A glutamate on one of the target's helices reached between the heavy and light chains of the starting antibody Fv, flanked by aromatic and aliphatic patches. The target was a bacterial DUF2442 domain-containing protein.

Target sequence: MYWDVKVVRPQPDYTLYVELENGQKGLFDMKPYLDHGIFRELRDTAYFARVDILFGAVTWPNGQDVAPETLLAELKQPA

Starting Fv: VH: EVQLLESGGGLVQPGGSLRLSCAASGFTFSDYYMAWVRQAPGKGLEWVSLLSRKGDVAYYADSVKGRFTISRDNSKNTLFLQMNRLRVEDTAVYFCVRRLHLLSGTLELWGRGTLVTVSS VL: DIQMTQSPSTLSASVGDRVTMTCRASQTILKSLAWYQQKPGKAPKLLIYQASNLESGIPSRFSGSGSGTEFTLTISSLQPDDVATYYCQQALGPRTFGLGTKVEIK

Structure prediction before any mutation:
Amino acid sequence: MYWDVKVVRPQPDYTLYVELENGQKGLFDMKPYLDHGIFRELRDTAYFARVDILFGAVTWPNGQDVAPETLLAELKQPA
Amino acid sequence: EVQLLESGGGLVQPGGSLRLSCAASGFTFSDYYMAWVRQAPGKGLEWVSLLSRKGDVAYYADSVKGRFTISRDNSKNTLFLQMNRLRVEDTAVYFCVRRLHLLSGTLELWGRGTLVTVSS
Amino acid sequence: DIQMTQSPSTLSASVGDRVTMTCRASQTILKSLAWYQQKPGKAPKLLIYQASNLESGIPSRFSGSGSGTEFTLTISSLQPDDVATYYCQQALGPRTFGLGTKVEIK
Repeated sequence: MYWDVKVVRPQPDYTLYVELENGQKGLFDMKPYLDHGIFRELRDTAYFARVDILFGAVTWPNGQDVAPETLLAELKQPA
Repeated sequence: EVQLLESGGGLVQPGGSLRLSCAASGFTFSDYYMAWVRQAPGKGLEWVSLLSRKGDVAYYADSVKGRFTISRDNSKNTLFLQMNRLRVEDTAVYFCVRRLHLLSGTLELWGRGTLVTVSS
Repeated sequence: DIQMTQSPSTLSASVGDRVTMTCRASQTILKSLAWYQQKPGKAPKLLIYQASNLESGIPSRFSGSGSGTEFTLTISSLQPDDVATYYCQQALGPRTFGLGTKVEIK
């Protein structure tokens, strides 16, 4: 998909660096989600670091995900 | 109580246009990604479109891209689907759907649907 | 594209039976799978999300399991109210539904 995730890298303080196939780049802050349901597992920084890409989406091994359209809508440009 | 109520379906000729509306109530509409899913008579489910909370980012299935436009008015708690250049294969019940809160692509709450029939 | 294959296409059982239906993804989707129930003339209803989490208000006789490419929905004791078509959905990437399993009472 045109805005599929191309690159994801874990950053300090539960932040993700993301590049989309459409050329957009930015940071996505996971902290607002860490108290919600299955995302509580991401508080473990070793687990947070296991972020990967599957079918253009940001994923973690136990099924947490961030859809590319969510990232497209909500990425913040790097300062 | 939490509700989604679709309207605007009907009979239209191929090449025509329709605008579907979905009235939301009982929840903070502006906090949710919203979607349209359709079901042709006697067939399975097909997702159509997804729209961000602010309405500034939209995603479309390849079969409708360029012909359908999803939008929302958060002040009126309403989701829309503008359908142009309709084809017979667009005939379906169209469901307004609320995506599960947070980041999942799971479709949590479904409306009753509105029937669109495209026939000459 | 990920293909979602459901089996069986139709399942007939008696009230009280344990019934199981399967959903297979053409590639791993981890646990990003949802199950929906659709009764005739009604909208679909979410039953299970993330393969095994029961949605609020759904009877405990429903359960889901699996990860990767193979997933199951189980009804521990079939009730007349469970007559419906059941759809799985992959919730990652291009969102795709299975073709459904229709559950009937003998």

That glutamate, target E69, touched heavy L50 and formed a salt bridge with light R95. Numbering runs sequentially along each chain, without an antibody scheme. All structures and binding effects here were computed, and only experiments could confirm them.

## Step 1: heavy S52Y

Heavy S52, in CDR-H2, grazed target A73. With tyrosine there, the design ranked worse and was set aside. The variant could not be placed reliably on the target; the ring may have lacked room among the neighbours it had in this design.

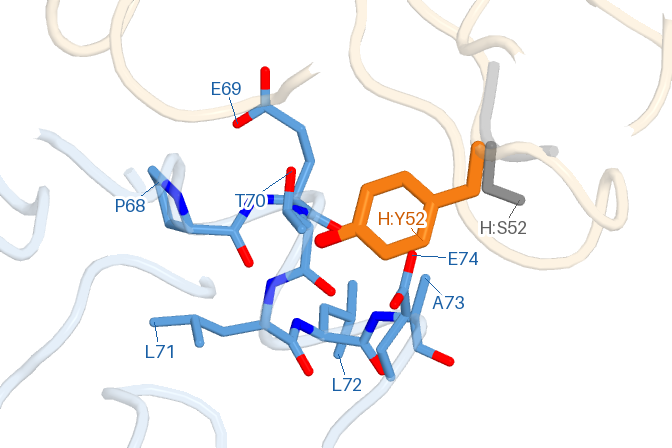
Heavy S52Y laid onto the earlier design's pose near target E69, T70, A73 and E74, with the old side chain gray, the new one orange and target residues blue. Each close-up shows one of several predicted models, with close polar atoms joined by dashes; the text goes by what most predictions agree on, which may be fewer bonds.

## Step 2: heavy L102G, light T28L

Heavy L102 in CDR-H3 rested on target H36, and light T28 in CDR-L1 on target L54. The pair brought a predicted loss and was dropped. Its binding geometry was uncertain. Glycine removes packing surface and loosens a loop, though the light substitution could also have been responsible.

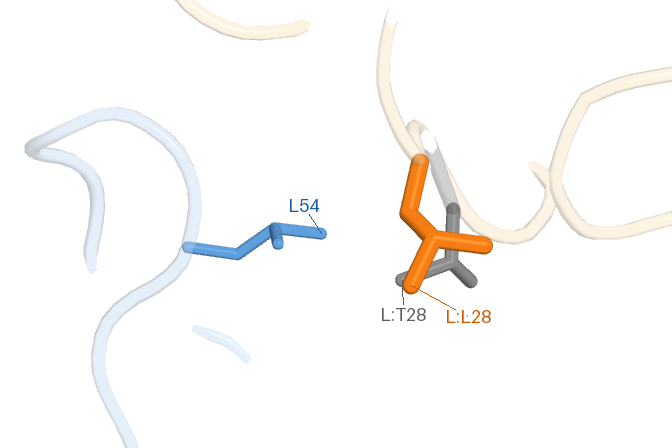
Light T28L beside target L54.

## Step 3: heavy D56L

Heavy D56 in CDR-H2 had no lasting contact with the target. The ranking was essentially unchanged, and aspartate stayed. Leucine found no steady partner either, suggesting that this position lay outside the interface.

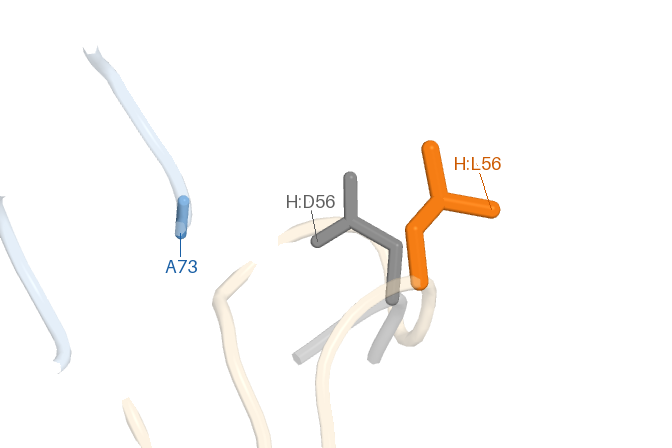
Heavy D56L near target A73.

## Step 4: heavy V57S

Heavy V57 in CDR-H2 lay against target L72 and A73. Serine ranked worse and was rejected. No dependable pose emerged, perhaps because a small polar side chain covered this nonpolar patch poorly.

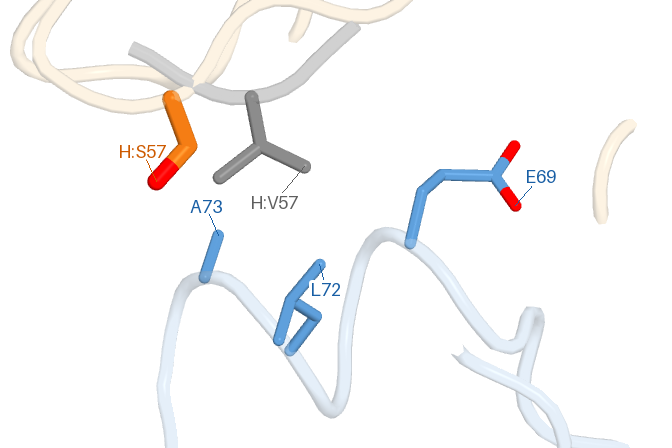
Heavy V57S with target E69, L72 and A73.

## Step 5: heavy Y33F, light L30E

Heavy Y33 in CDR-H1 touched target T70 and hydrogen-bonded to E74, while light L30 in CDR-L1 covered target L54 and T59. The modelled interface deteriorated, so neither substitution was kept. The pose was unresolved. Removing a hydrogen-bonding group or putting charge against a leucine could each have been costly.

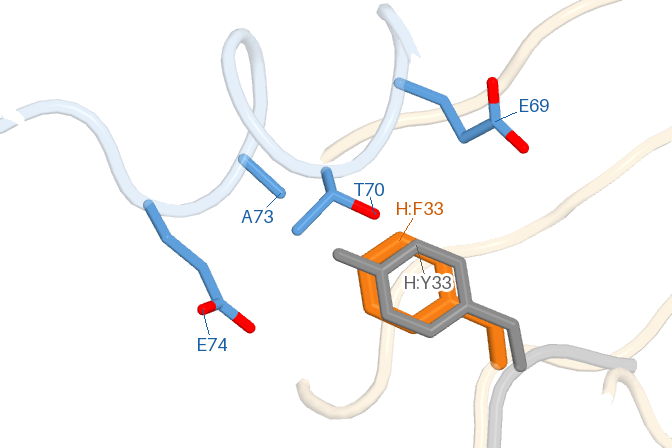
Heavy Y33F with target E69, T70, A73 and E74.

## Step 6: heavy L50I, heavy Y59F

In CDR-H2, heavy L50 contacted target E69 and heavy Y59 contacted target W3. This variant ranked better and became the working design. Heavy I50 still met E69, while heavy F59 spread across target W3, P68, E69 and L72. Without its hydroxyl, the ring may have settled more easily into this largely nonpolar patch, although the two substitutions were not separated.

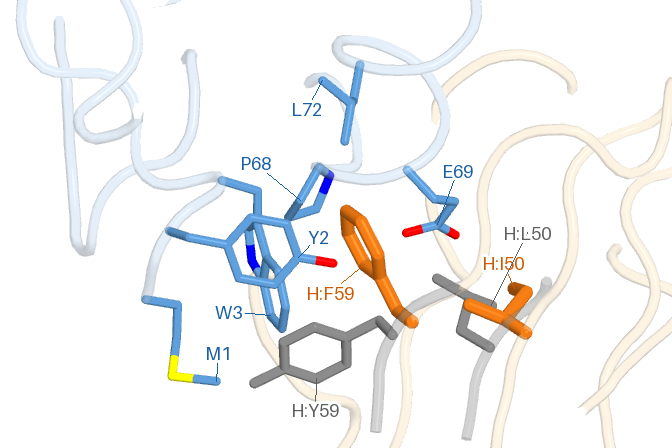
Heavy Y59F and L50I with target Y2, W3, P68, E69 and L72.

## Step 7: heavy S52A, heavy L103K

Heavy S52 skimmed target A73. Heavy L103 in CDR-H3 nestled among target F28, Y33, F39, V66 and T70, with a backbone hydrogen bond to A67. A predicted loss followed, and the working design stood. No reliable pose was found, but burying lysine's charge in a hydrophobic pocket was the likelier problem.

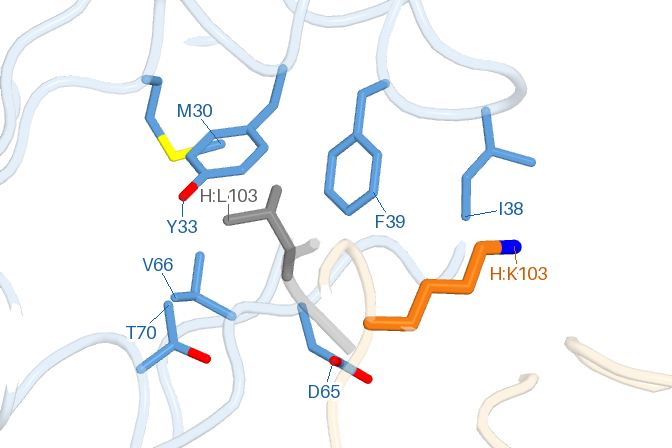
Heavy L103K among target M30, Y33, F39, V66 and T70.

## Step 8: heavy Y33N, heavy S104I

Heavy Y33 lay along target E69, T70 and A73 and hydrogen-bonded to E74; heavy S104 in CDR-H3 brushed target A67. The modelled interface improved, and both substitutions were carried forward. Heavy N33 touched E69 and hydrogen-bonded to T70, while heavy I104 reached target F39. A compact polar group and added hydrophobic cover may together have outweighed lost contacts, including heavy R99's bond to T70.

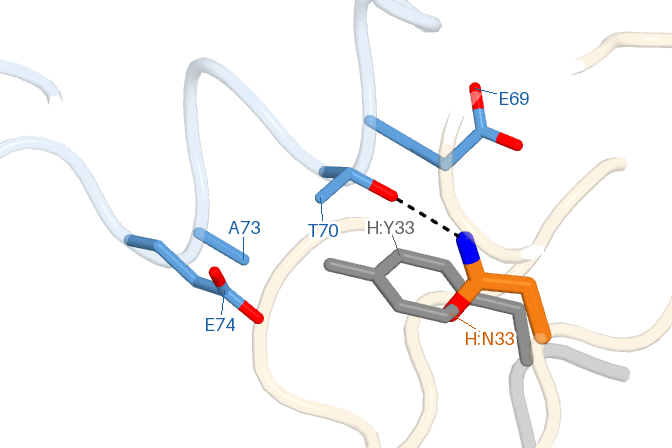
Heavy Y33N with target E69, T70, A73 and E74.

## Step 9: heavy V57R

Heavy V57 now touched target E69, L72 and A73. Arginine ranked worse, so valine remained. It kept the L72 and A73 contacts and hydrogen-bonded to the L72 backbone, but left E69. The new bond apparently did not repay the loss of valine's compact fit.

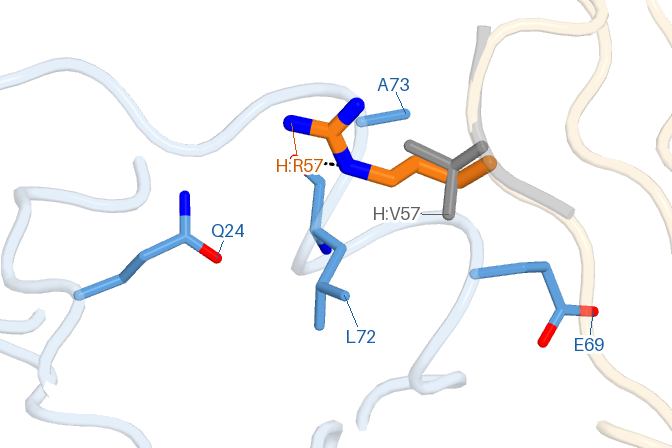
Heavy V57R with target Q24, E69, L72 and A73.

## Step 10: heavy V57L, heavy F59Y

Heavy V57 sat on target E69, L72 and A73, and heavy F59 on target Y2, W3, P68, E69 and L72. The predicted loss was large, and the pair was discarded. The complex had no trustworthy geometry; enlarging both neighbours may have crowded their shared surface.

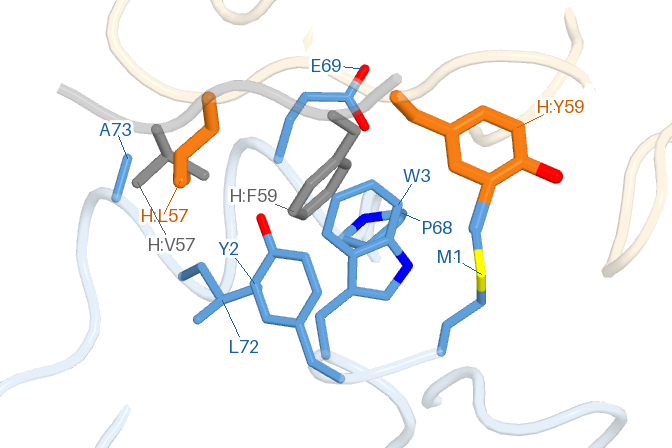
Heavy F59Y and V57L with target W3, P68, E69, L72 and A73.

## Step 11: heavy F59Y, light L92Y

Heavy F59 occupied the same patch, while light L92 in CDR-L3 touched target L54, A57, T59 and D65. The modelled interface deteriorated, leaving the working design in place. Heavy Y59 hydrogen-bonded to the target P68 backbone but lost L72, and light Y92 lost L54 and T59. Reduced packing on either side could explain the result.

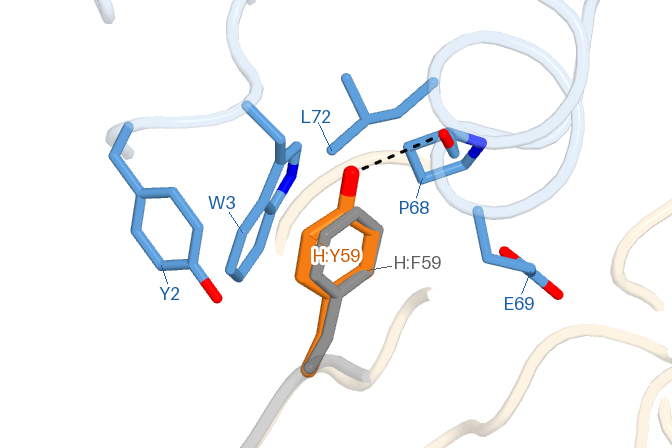
Heavy F59Y with target Y2, W3, P68, E69 and L72.

## Step 12: heavy L102F, light R95E

Heavy L102 touched target Y33, and its backbone hydrogen-bonded to T70. Light R95 in CDR-L3 touched target P68 and paired with E69. The variant ranked far worse and was abandoned. Heavy F102 met target Y33, H36 and F39 but lost the backbone bond, while light E95 merely grazed target M1. Replacing a salt bridge with a like charge near E69 probably contributed.

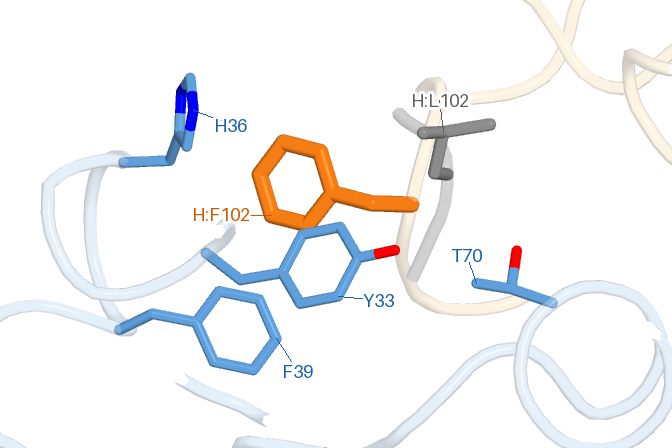
Heavy L102F with target Y33, H36, F39 and T70.

## Step 13: heavy L103R

Heavy L103 contacted target Y33, F39, V66 and T70 and shared a backbone bond with A67. Arginine gave a predicted loss and was not retained. It left the pocket, only brushing target D65, and neighbouring CDR-H3 contacts rearranged. The pocket seemed to reject charge, consistent with the lysine variant.

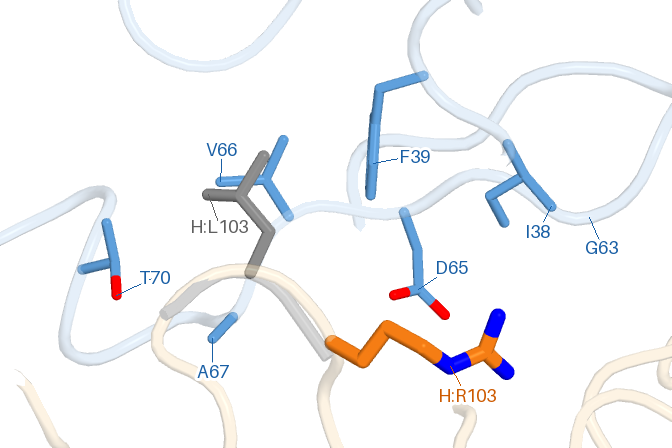
Heavy L103R with target F39, D65, V66, A67 and T70.

## Step 14: heavy S52Y

Heavy S52 made only glancing contact with target E69 and A73. Tyrosine produced a predicted gain and joined the working design. It lay across target E69, T70, A73 and E74 and hydrogen-bonded to E74, although the salt bridges from heavy R53 to E74 and light R95 to E69 disappeared. Unlike in step 1, heavy position 33 now held asparagine, which plausibly freed the space the earlier tyrosine had filled.

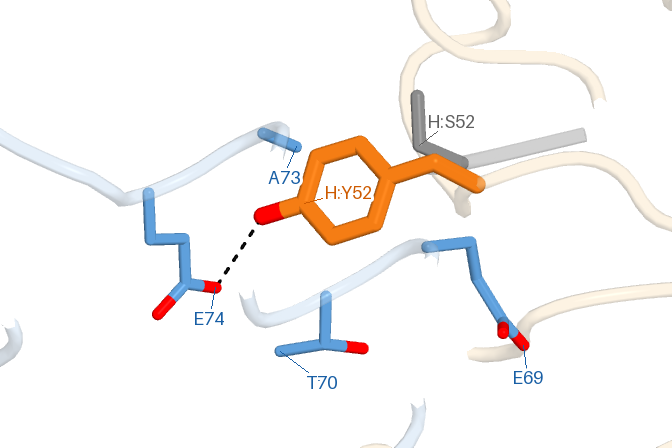
Heavy S52Y with target E69, T70, A73 and E74.

## Step 15: light G93R, light R95N

In CDR-L3, light G93 grazed target A57, and light R95 only skimmed target P68. The pair ranked better and was adopted. Light R93 formed a salt bridge with target D4, lay against F55 and hydrogen-bonded to its backbone. Light N95 had no steady partner, while light S32 gained a hydrogen bond to target D65. Positive charge seemed better placed at light position 93, though neither substitution was tested alone.

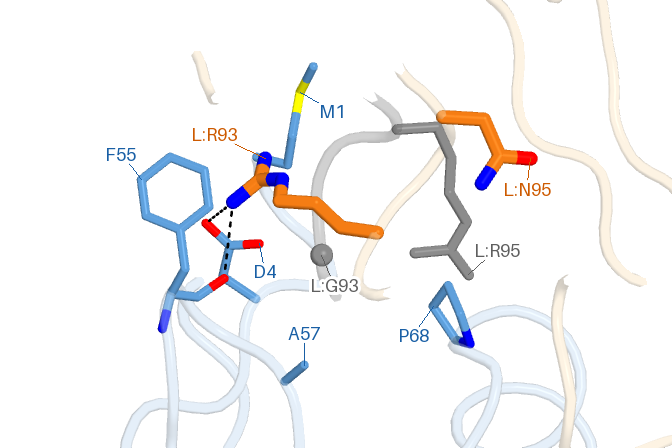
Light G93R and R95N with target D4, F55, A57 and P68.

## Step 16: heavy L103Y, light S32N

Heavy L103 filled the pocket of target F28, M30, Y33, F39, V66 and T70, and light S32 in CDR-L1 hydrogen-bonded to target D65. The modelled interface deteriorated sharply, and both were rejected. Heavy Y103 kept most contacts but lost V66; light N32 traded the D65 bond for contact with G63. An oversized ring or the missing bond may have mattered, but these modest shifts did not explain so large a drop.

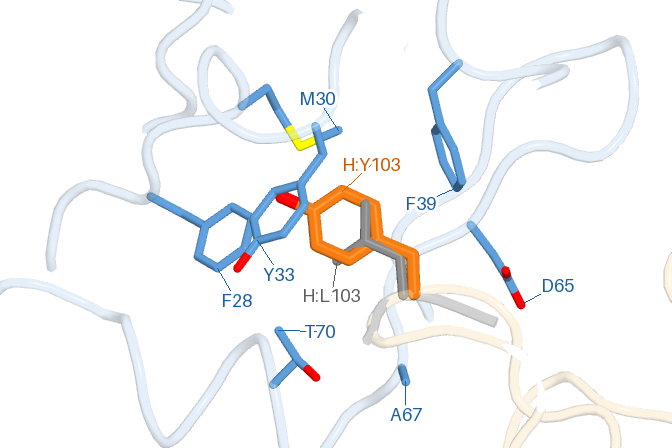
Heavy L103Y with target F28, M30, Y33, F39 and T70.

## Step 17: heavy R99I, light I29F

Heavy R99 in CDR-H3 formed a salt bridge with target E69, and light I29 in CDR-L1 brushed target L54. The variant ranked worse and went no further. Heavy I99 hardly reached E69, while light F29 met target F55. Leaving the glutamate without its charged partner probably outweighed the aromatic contact.

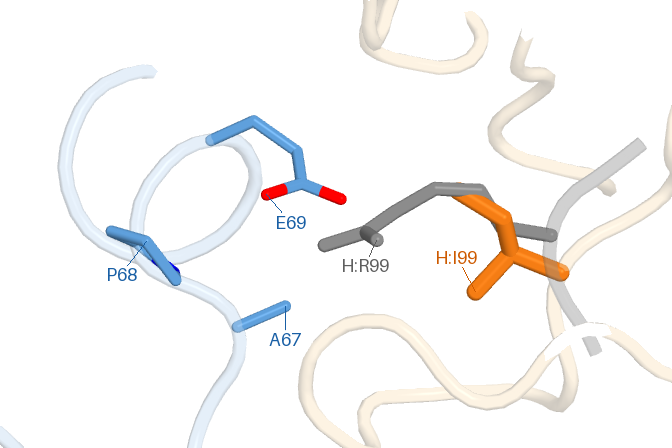
Heavy R99I with target A67, P68 and E69.

## Step 18: heavy N33Y

Heavy N33 hydrogen-bonded to target E69 and T70. Restoring tyrosine caused a large predicted loss, so asparagine stayed. No credible pose remained. As in step 1, heavy positions 33 and 52 both held tyrosine, supporting the inference that they competed for one stretch of helix.

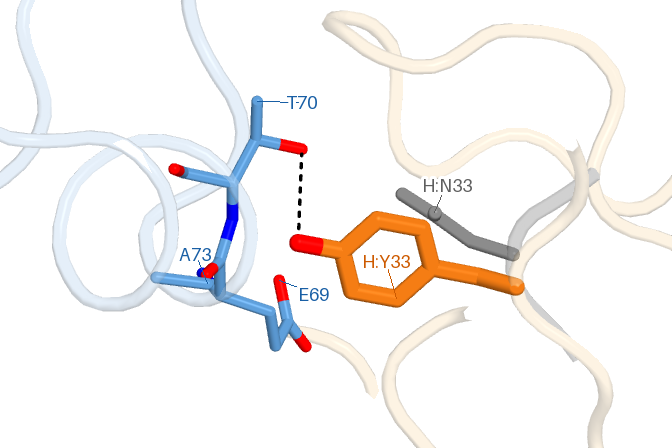
Heavy N33Y with target E69, T70 and A73.

## What the target favored

The best design came from step 15 and ranked far better than the start, with a confidently predicted interface. It carried heavy Y33N, L50I, S52Y, Y59F and S104I, plus light G93R and R95N.

Final Fv: VH: EVQLLESGGGLVQPGGSLRLSCAASGFTFSDYNMAWVRQAPGKGLEWVSILYRKGDVAFYADSVKGRFTISRDNSKNTLFLQMNRLRVEDTAVYFCVRRLHLLIGTLELWGRGTLVTVSS VL: DIQMTQSPSTLSASVGDRVTMTCRASQTILKSLAWYQQKPGKAPKLLIYQASNLESGIPSRFSGSGSGTEFTLTISSLQPDDVATYYCQQALRPNTFGLGTKVEIK

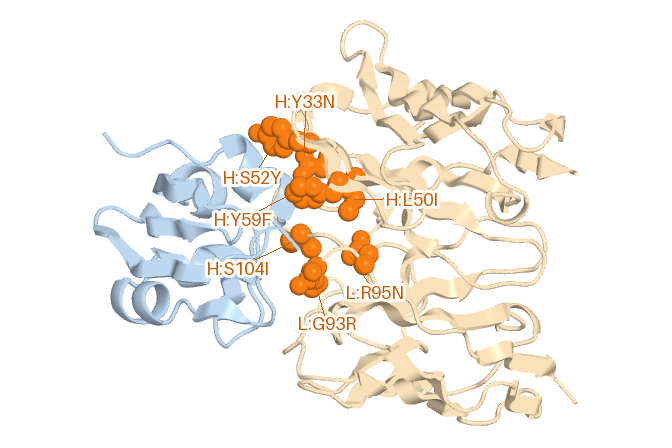
The whole final complex, with the target pale blue, the binder pale orange and side chains that differ from the start as orange spheres.

Along the target helix from E69 to E74, the predictions favored a small hydrogen-bonding residue at heavy 33, tyrosine at heavy 52 and arginine at heavy 99 to pair with E69. Compact isoleucine and valine at heavy 50 and 57, with phenylalanine at heavy 59, covered the adjoining surface toward target W3.

The pocket around target Y33 and F39 favored leucine at heavy 103, supported by heavy L102, heavy I104 and backbone hydrogen bonds. On the light chain, the preferred arrangement put leucines at 30 and 92 against target L54, serine at 32 beside target D65, and arginine at 93 reaching target D4 and F55.

The predictions argued against charge at heavy 103, serine or longer side chains at heavy 57, stripping E69 of polar partners, and tyrosines at both heavy 33 and 52.